User: What surface does my nanobody cover on its target, an HTH hxlR-type domain-containing protein?

Target: MKEPPYITPELHDAMRGVMVYVGGKIDSSKCPVRDVMDHIGDKWSSLLMVALGTRPHRFGELKRAVPDISQRMLTQTLRDLQADGLVSRHVFPTVPPSVEYRLTPMGESMMPPLMELMKWAAENHARIRQARLDFAESAAA

Starting nanobody: QLQLVESGGGLVQAGGSMRLSCAASRNIKIIEVGWHRQAPGKQRELVAKIVLKKKDYADSVKGRFTISRDNTKNTVYLQMNSLKVEDTAVYYCAATVLFDWKTYWGQGTQVTVSS

Modelled complex:
């Protein structure tokens, strides 16, 4: 059986080698895949990064781009993305001062794989919903 | 519901130029927008797209076609230069929206290149 085309030697090595045990339990913060996915896997982080991938945004523009996010969640999510080095906050010396949020070079580099994942999710959402129904029906029987 | 309306098509001589426009009915954050075309008896194919801010072109149109976007007018353009008879097709605008991640299509505009 041929190895699937999406398993490159680099990915294979990363997946085999980075499980670190601390006191007999996995410390996911030492696994680069788990650590990164824990941070970018929430819906707000992903949506905000995609919006910022189109252009820099002010806070209010982001709120309008993702209208179901609360102001408190938008503030916290932007802070978390800044702490991870994916987003930067820029203050311009206008009167009054203006603030923009932008992707950093690292944040920009994550956009191609993130977009592919989100496109896959959109394309397969109906199939996933059907699989959930099928599973629930067989489990209830 | 997002509606996309293409305009600017018509008849043009080979070697000529034409600009297509695609207007969106709402100011909604669009993350991918592009042009596809379908010649008679052929499958629809991608011509050009903007994904976030990155532009991409089919090999058959590179150097001749330019995609651009005016966010203030909610409009995307396709500038087509050095047109060839094989560029004859119905051209469709398509856009993917951030909020629901759905792709919306326009009704198409005919482009005919005569020799």
């Amino acid at each position: 059986m041929k190895e699937p085309p999406y398993i490159t030697p680099e990915l294979h090595d990363a997946m085999r080698g980075v499980m670190v045990y601390v006191g007999g339990k996995i410390d996911s913060s030492k696994c680069p895949v788990r650590d990164v996915m824990d941070h970018i896997g929430d819906k707000w982080s992903s949506l905000l990064m995609v919006a910022l991938g189109t252009r820099p945004h002010r806070f209010g523009e982001l709120k309008r781009a993702v209208p179901d996010i609360s102001q408190r969640m938008l503030t916290q999510t932007l802070r978390d993305l800044q702490a991870d080095g994916l987003v930067s906050r820029h203050v311009f010396p206008t009167v009054p001062p203006s603030v923009e949020y932008r992707l950093t070079p690292m944040g920009e580099s994550m956009m191609p794989p993130l977009m592919e994942l989100m496109k896959w999710a959109a394309e397969n959402h109906a199939r996933i919903r059907q699989a959930r129904l099928d599973f629930a029906e067989s489990a209830a029987a | 519901q997002l509606q996309l309306v293409e305009s600017g098509g018509g008849l043009v001589q080979a070697g000529g130029s034409m600009r297509l426009s695609c207007a969106a009915s709402r100011n909604i954050k669009i993350i991918e927008v592009g042009w596809h075309r379908q010649a008679p008896g052929k499958q629809r194919e991608l011509v050009a797209k903007i994904v976030l801010k990155k532009k991409d072109y089919a090999d058959s149109v590179k150097g001749r076609f330019t995609i651009s976007r005016d966010n203030t007018k909610n409009t995307v353009y396709l500038q087509m230069n050095s047109l060839k008879v094989e560029d004859t097709a119905v051209y469709y605008c398509a856009a993917t929206v951030l909020f629901d991640w759905k792709t919306y299509w326009g009704q198409g505009t005919q482009v005919t290149v005569s020799s």

Expert: It covers a largely helical, hydrophobic patch, with adjoining strand and loop residues and some charged side chains. All structures and binding outcomes here are computed predictions, unsupported by experiment. Numbering runs sequentially along each chain, not by an antibody scheme.

User: Taking the start as the baseline, what does leucine 98 to valine do?

Expert: Leu98 in CDR3 rests against target Leu47, Val50, Ala51 and Ala65. Predicted affinity falls. No reliable pose emerges, but valine may be too short to span that patch.

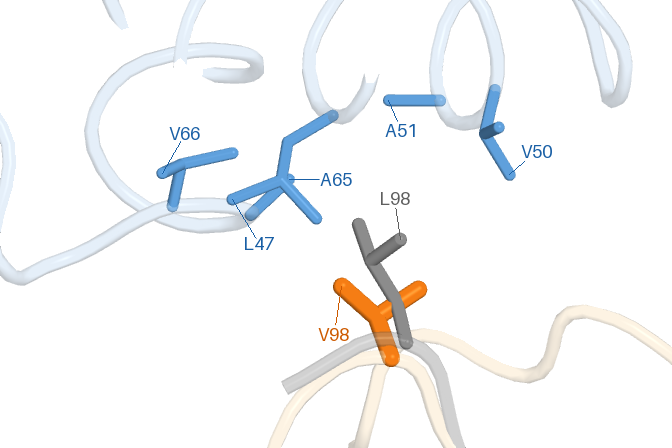
Leucine 98 to valine, overlaid on the earlier pose, with the old side chain gray, the new orange, and target residues including Leu47, Val50 and Ala65 blue. Dashes in these pictures mark polar contacts in a single prediction; some don't hold up in repeat predictions, and the text doesn't count them.

User: And phenylalanine 99 to methionine?

Expert: Phe99 in CDR3 contacts target Pro67. The variant scores above the baseline and replaces it. Met99 reaches target Val66 as well as Pro67, although binder Leu98 loses target Ala51. A flexible chain probably follows this loop better than a ring.

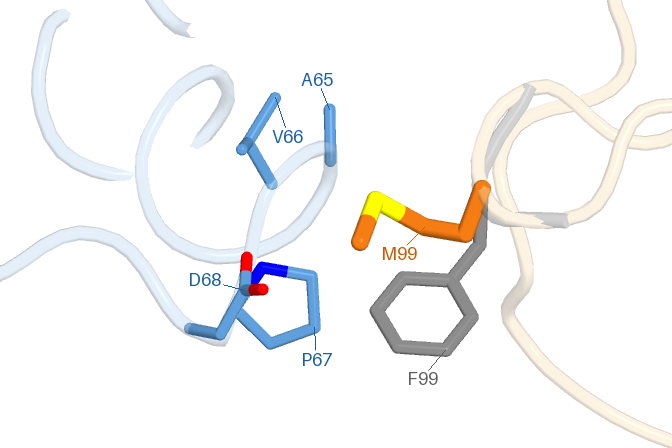
Phenylalanine 99 to methionine, beside target Val66 and Pro67.

User: What about valine 51 to leucine?

Expert: Val51 in CDR2 only grazes target Met115. Computed binding goes down sharply, leaving no dependable pose. So slight a contact does not explain the loss.

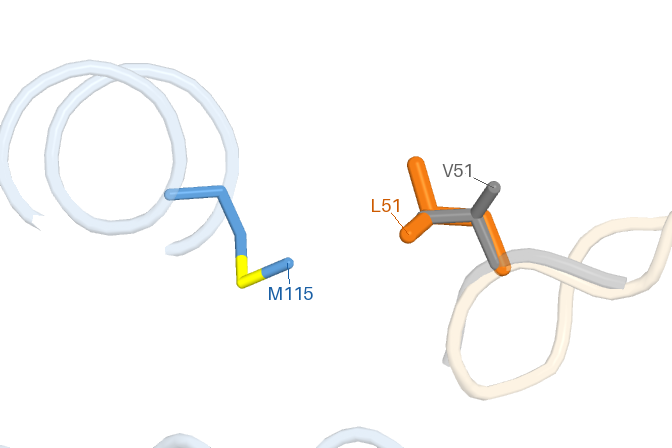
Valine 51 to leucine, overlaid on the earlier pose near target Met115.

User: How does leucine 52 to glutamine fare?

Expert: Leu52 in CDR2 nestles against target Gly53, Thr54, Met111 and Met115. Predicted affinity falls steeply. The binder's placement becomes uncertain, and a polar amide likely suits those methionines poorly.

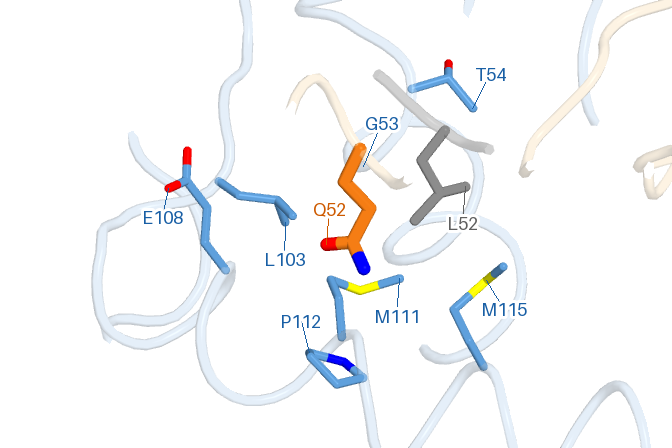
Leucine 52 to glutamine, among target Gly53, Thr54, Met111 and Met115.

User: And leucine 52 to valine?

Expert: This replaces the same leucine beside the target methionines. It scores below the baseline, less severely than glutamine. The pose is again unsettled, suggesting that this site needs reach as well as hydrophobicity.

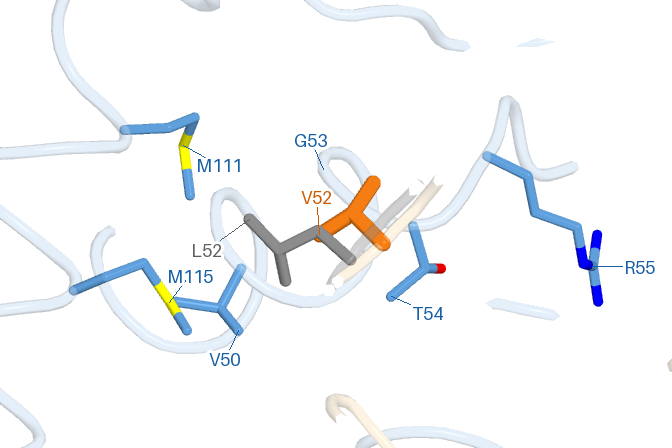
Leucine 52 to valine, overlaid on the earlier pose near target Met111 and Met115.

User: What happens with tryptophan 101 to methionine?

Expert: Trp101 in CDR3 lies across target Val50, Met115, Met118 and Ala122. Computed binding goes far down, with no trustworthy pose. A slender chain probably cannot cover the helical surface that the broad ring does.

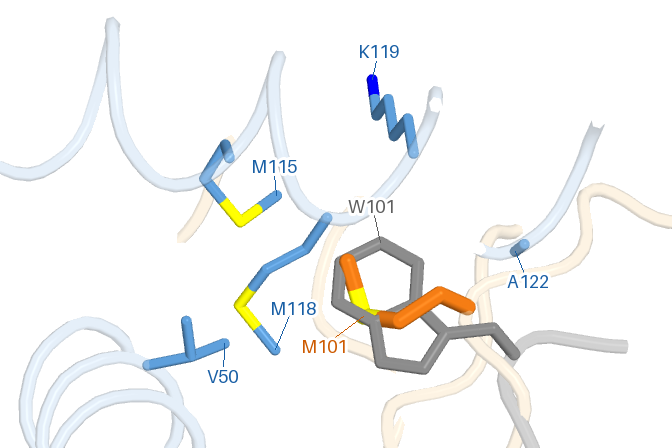
Tryptophan 101 to methionine, with target Val50, Met115, Met118 and Ala122.

User: What about methionine 99 to serine?

Expert: Binder Met99 touches target Val66 and Pro67. This trial scores far below the baseline. Its contacts cannot be assigned reliably, but small, polar serine presumably gives up the nonpolar packing.

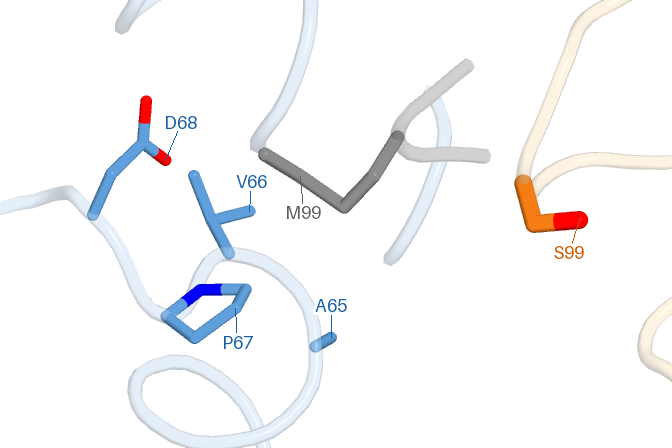
Methionine 99 to serine, near target Val66 and Pro67.

User: And lysine 53 to asparagine?

Expert: Lys53 in CDR2 forms a salt bridge with target Glu108. Predicted affinity falls a long way, and no clear pose remains. Asparagine is shorter and neutral, so losing the charge pair is the likely cause.

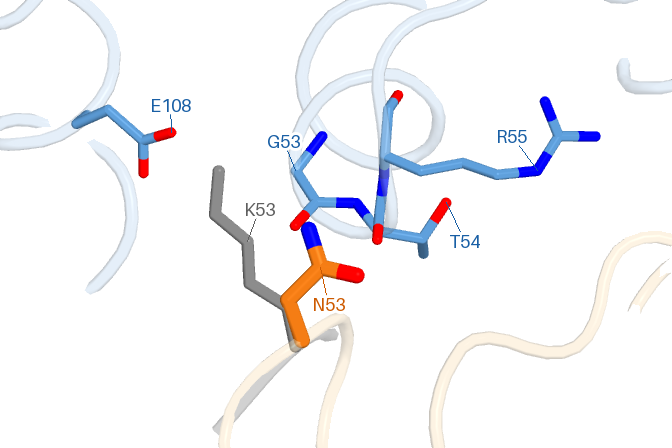
Lysine 53 to asparagine, overlaid on the earlier pose near target Glu108.

User: What does lysine 29 to glutamate do?

Expert: Lys29 in CDR1 hydrogen-bonds to target Thr54 and His57, leans on Thr54 and Ala65, and sits near the similarly positive Arg55. Computed binding goes up greatly, making this the baseline.

Glu29 keeps those hydrogen bonds, packs against target Ala51, His57 and Ala65, and forms a salt bridge with Arg55. Turning repulsion into attraction probably drives the gain. Elsewhere, binder Lys53 picks up target Gly53 and Thr54, and framework Asn71 meets target Arg55, while binder Met99 loses target Val66.

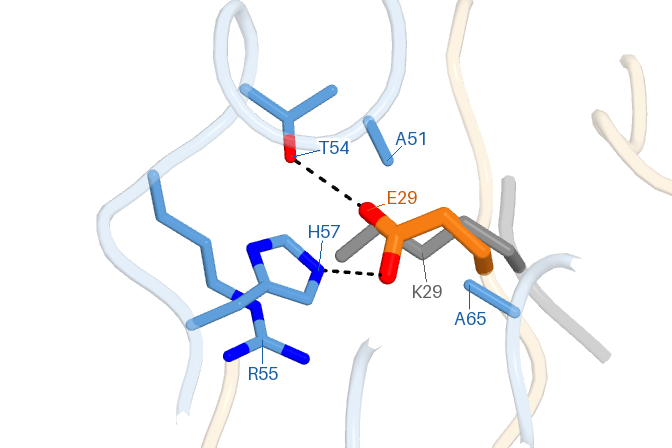
Lysine 29 to glutamate, with target Thr54, Arg55 and His57.

User: How about leucine 52 to proline?

Expert: Binder Leu52 still contacts target Gly53, Thr54, Met111 and Met115. Predicted affinity falls heavily, without a convincing pose. Proline lacks leucine's reach and may also distort the loop.

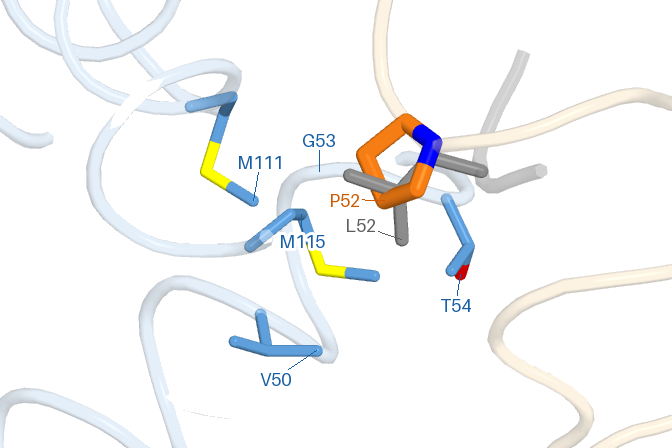
Leucine 52 to proline, beside target Thr54, Met111 and Met115.

User: And glutamate 29 to phenylalanine?

Expert: Binder Glu29 pairs with target Arg55 and hydrogen-bonds to Thr54 and His57. The mutation scores below the baseline. Phe29 lies against target Ala51, Thr54, His57 and Ala65, but that apparently cannot replace the polar bonds. Binder Lys53 and Leu98 also shed some packing, though Met99 regains target Val66.

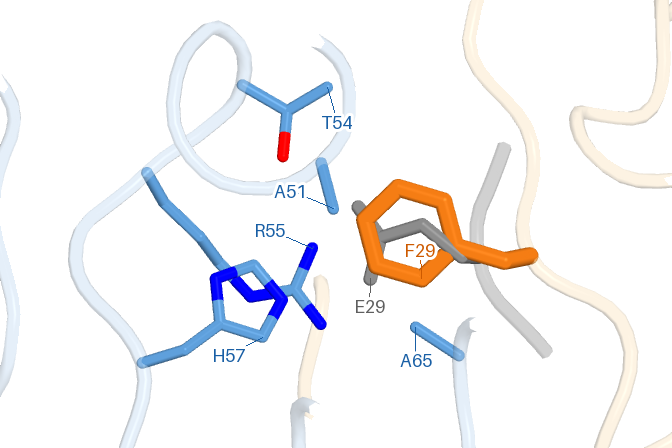
Glutamate 29 to phenylalanine, with target Thr54, Arg55 and His57.

User: What about methionine 99 to leucine?

Expert: In this baseline, binder Met99 touches target Pro67. Computed binding is essentially unchanged, so methionine stays. Leucine makes the same contact, suggesting that either nonpolar chain can serve.

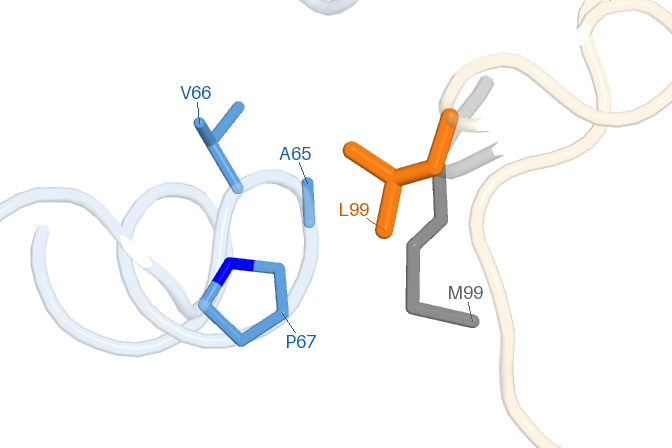
Methionine 99 to leucine, near target Ala65, Val66 and Pro67.

User: How does isoleucine 30 to lysine fare?

Expert: Ile30 in CDR1 merely brushes target Thr54. The variant scores far below the baseline and cannot be placed with confidence. The contacts leave this unexplained, though isoleucine might support the loop's shape.

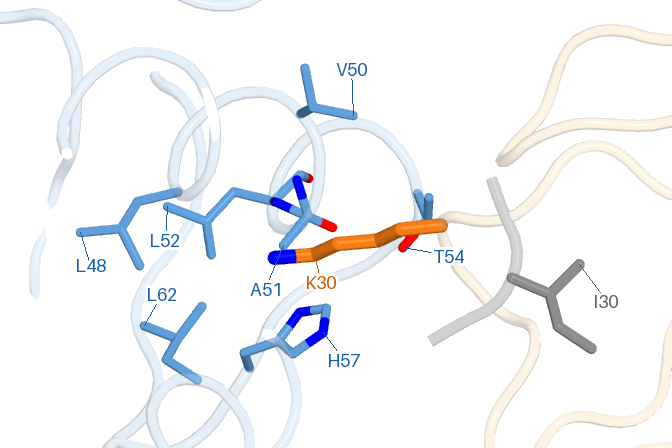
Isoleucine 30 to lysine, overlaid on the earlier pose near target Ala51, Thr54 and His57.

User: And aspartate 100 to proline?

Expert: Asp100 in CDR3 has no consistent contact with the target. Predicted affinity rises, and the variant becomes the baseline. Pro100 has none either, but binder Ile31 gains target Thr54, binder Met99 trades target Pro67 for Leu47 and Val66, and binder Leu98 loses a regained contact with target Ala51. Proline may act indirectly, stiffening the loop in a useful shape.

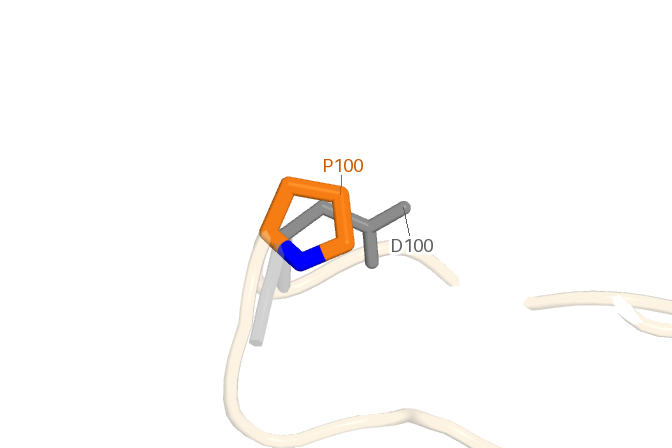
Aspartate 100 to proline, with no target residue close enough to draw.

User: What does leucine 98 to aspartate do?

Expert: Binder Leu98 now sits on target Leu47, Val50 and Ala65. Computed binding goes down drastically, and the pose is unresolved. Burying a charge against these nonpolar residues is probably costly.

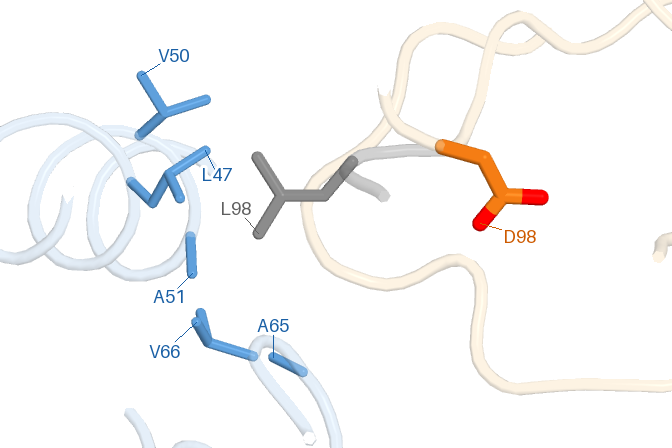
Leucine 98 to aspartate, overlaid on the earlier pose near target Leu47, Val50 and Ala65.

User: And lysine 54 to aspartate?

Expert: Lys54 in CDR2 makes no lasting target contact. The trial scores about level with the baseline, so lysine stays. Asp54 also lacks a steady partner, which may explain the tolerance, although binder Lys53 stops touching target Gly53 and Thr54.

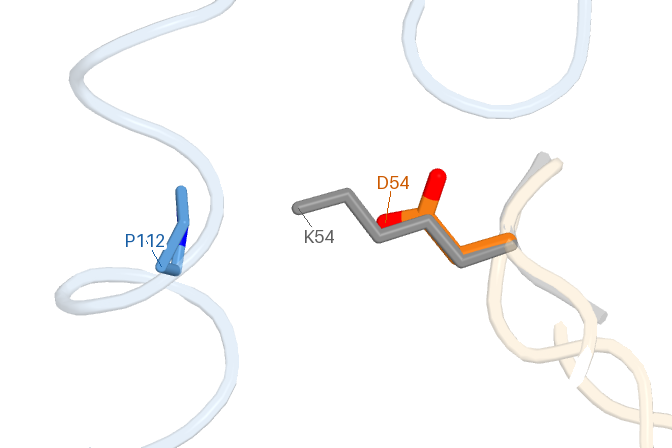
Lysine 54 to aspartate, with target Pro112.

User: Which design ranks highest overall?

Expert: The one combining lysine 29 to glutamate, phenylalanine 99 to methionine and aspartate 100 to proline. It scores far above the start, and its predicted interface is moderately confident.

Final nanobody: QLQLVESGGGLVQAGGSMRLSCAASRNIEIIEVGWHRQAPGKQRELVAKIVLKKKDYADSVKGRFTISRDNTKNTVYLQMNSLKVEDTAVYYCAATVLMPWKTYWGQGTQVTVSS

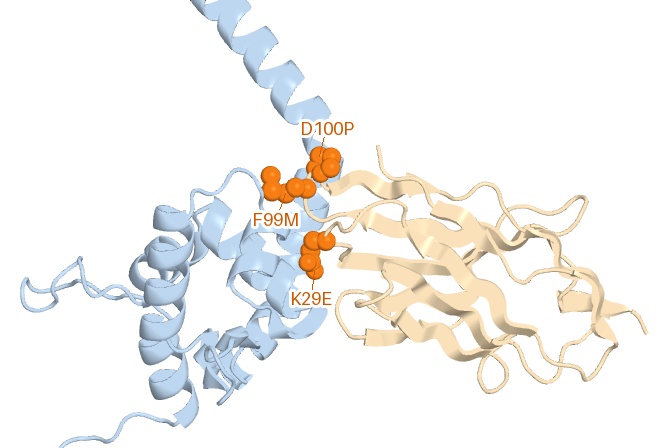
The whole final complex, with the target pale blue, the binder pale orange and side chains that differ from the start as orange spheres.

User: What does this target want from a binder?

Expert: The predictions favor a hydrophobic core flanked by complementary charges. On the binder, that means full-length leucines at 52 and 98, a broad tryptophan at 101, and a flexible nonpolar chain such as methionine or leucine at 99. Binder Ile31 adds packing, though no trial tests it. A negative Glu29 suits target Arg55, a positive Lys53 suits target Glu108, and proline at binder position 100 appears to help through loop shape.

They disfavor shrinking the core side chains or making them polar, placing a positive charge beside target Arg55, and giving up either salt bridge. They also favor keeping binder Ile30 and Val51, where the substitutions tried sharply lower predicted affinity despite minimal contact with the target.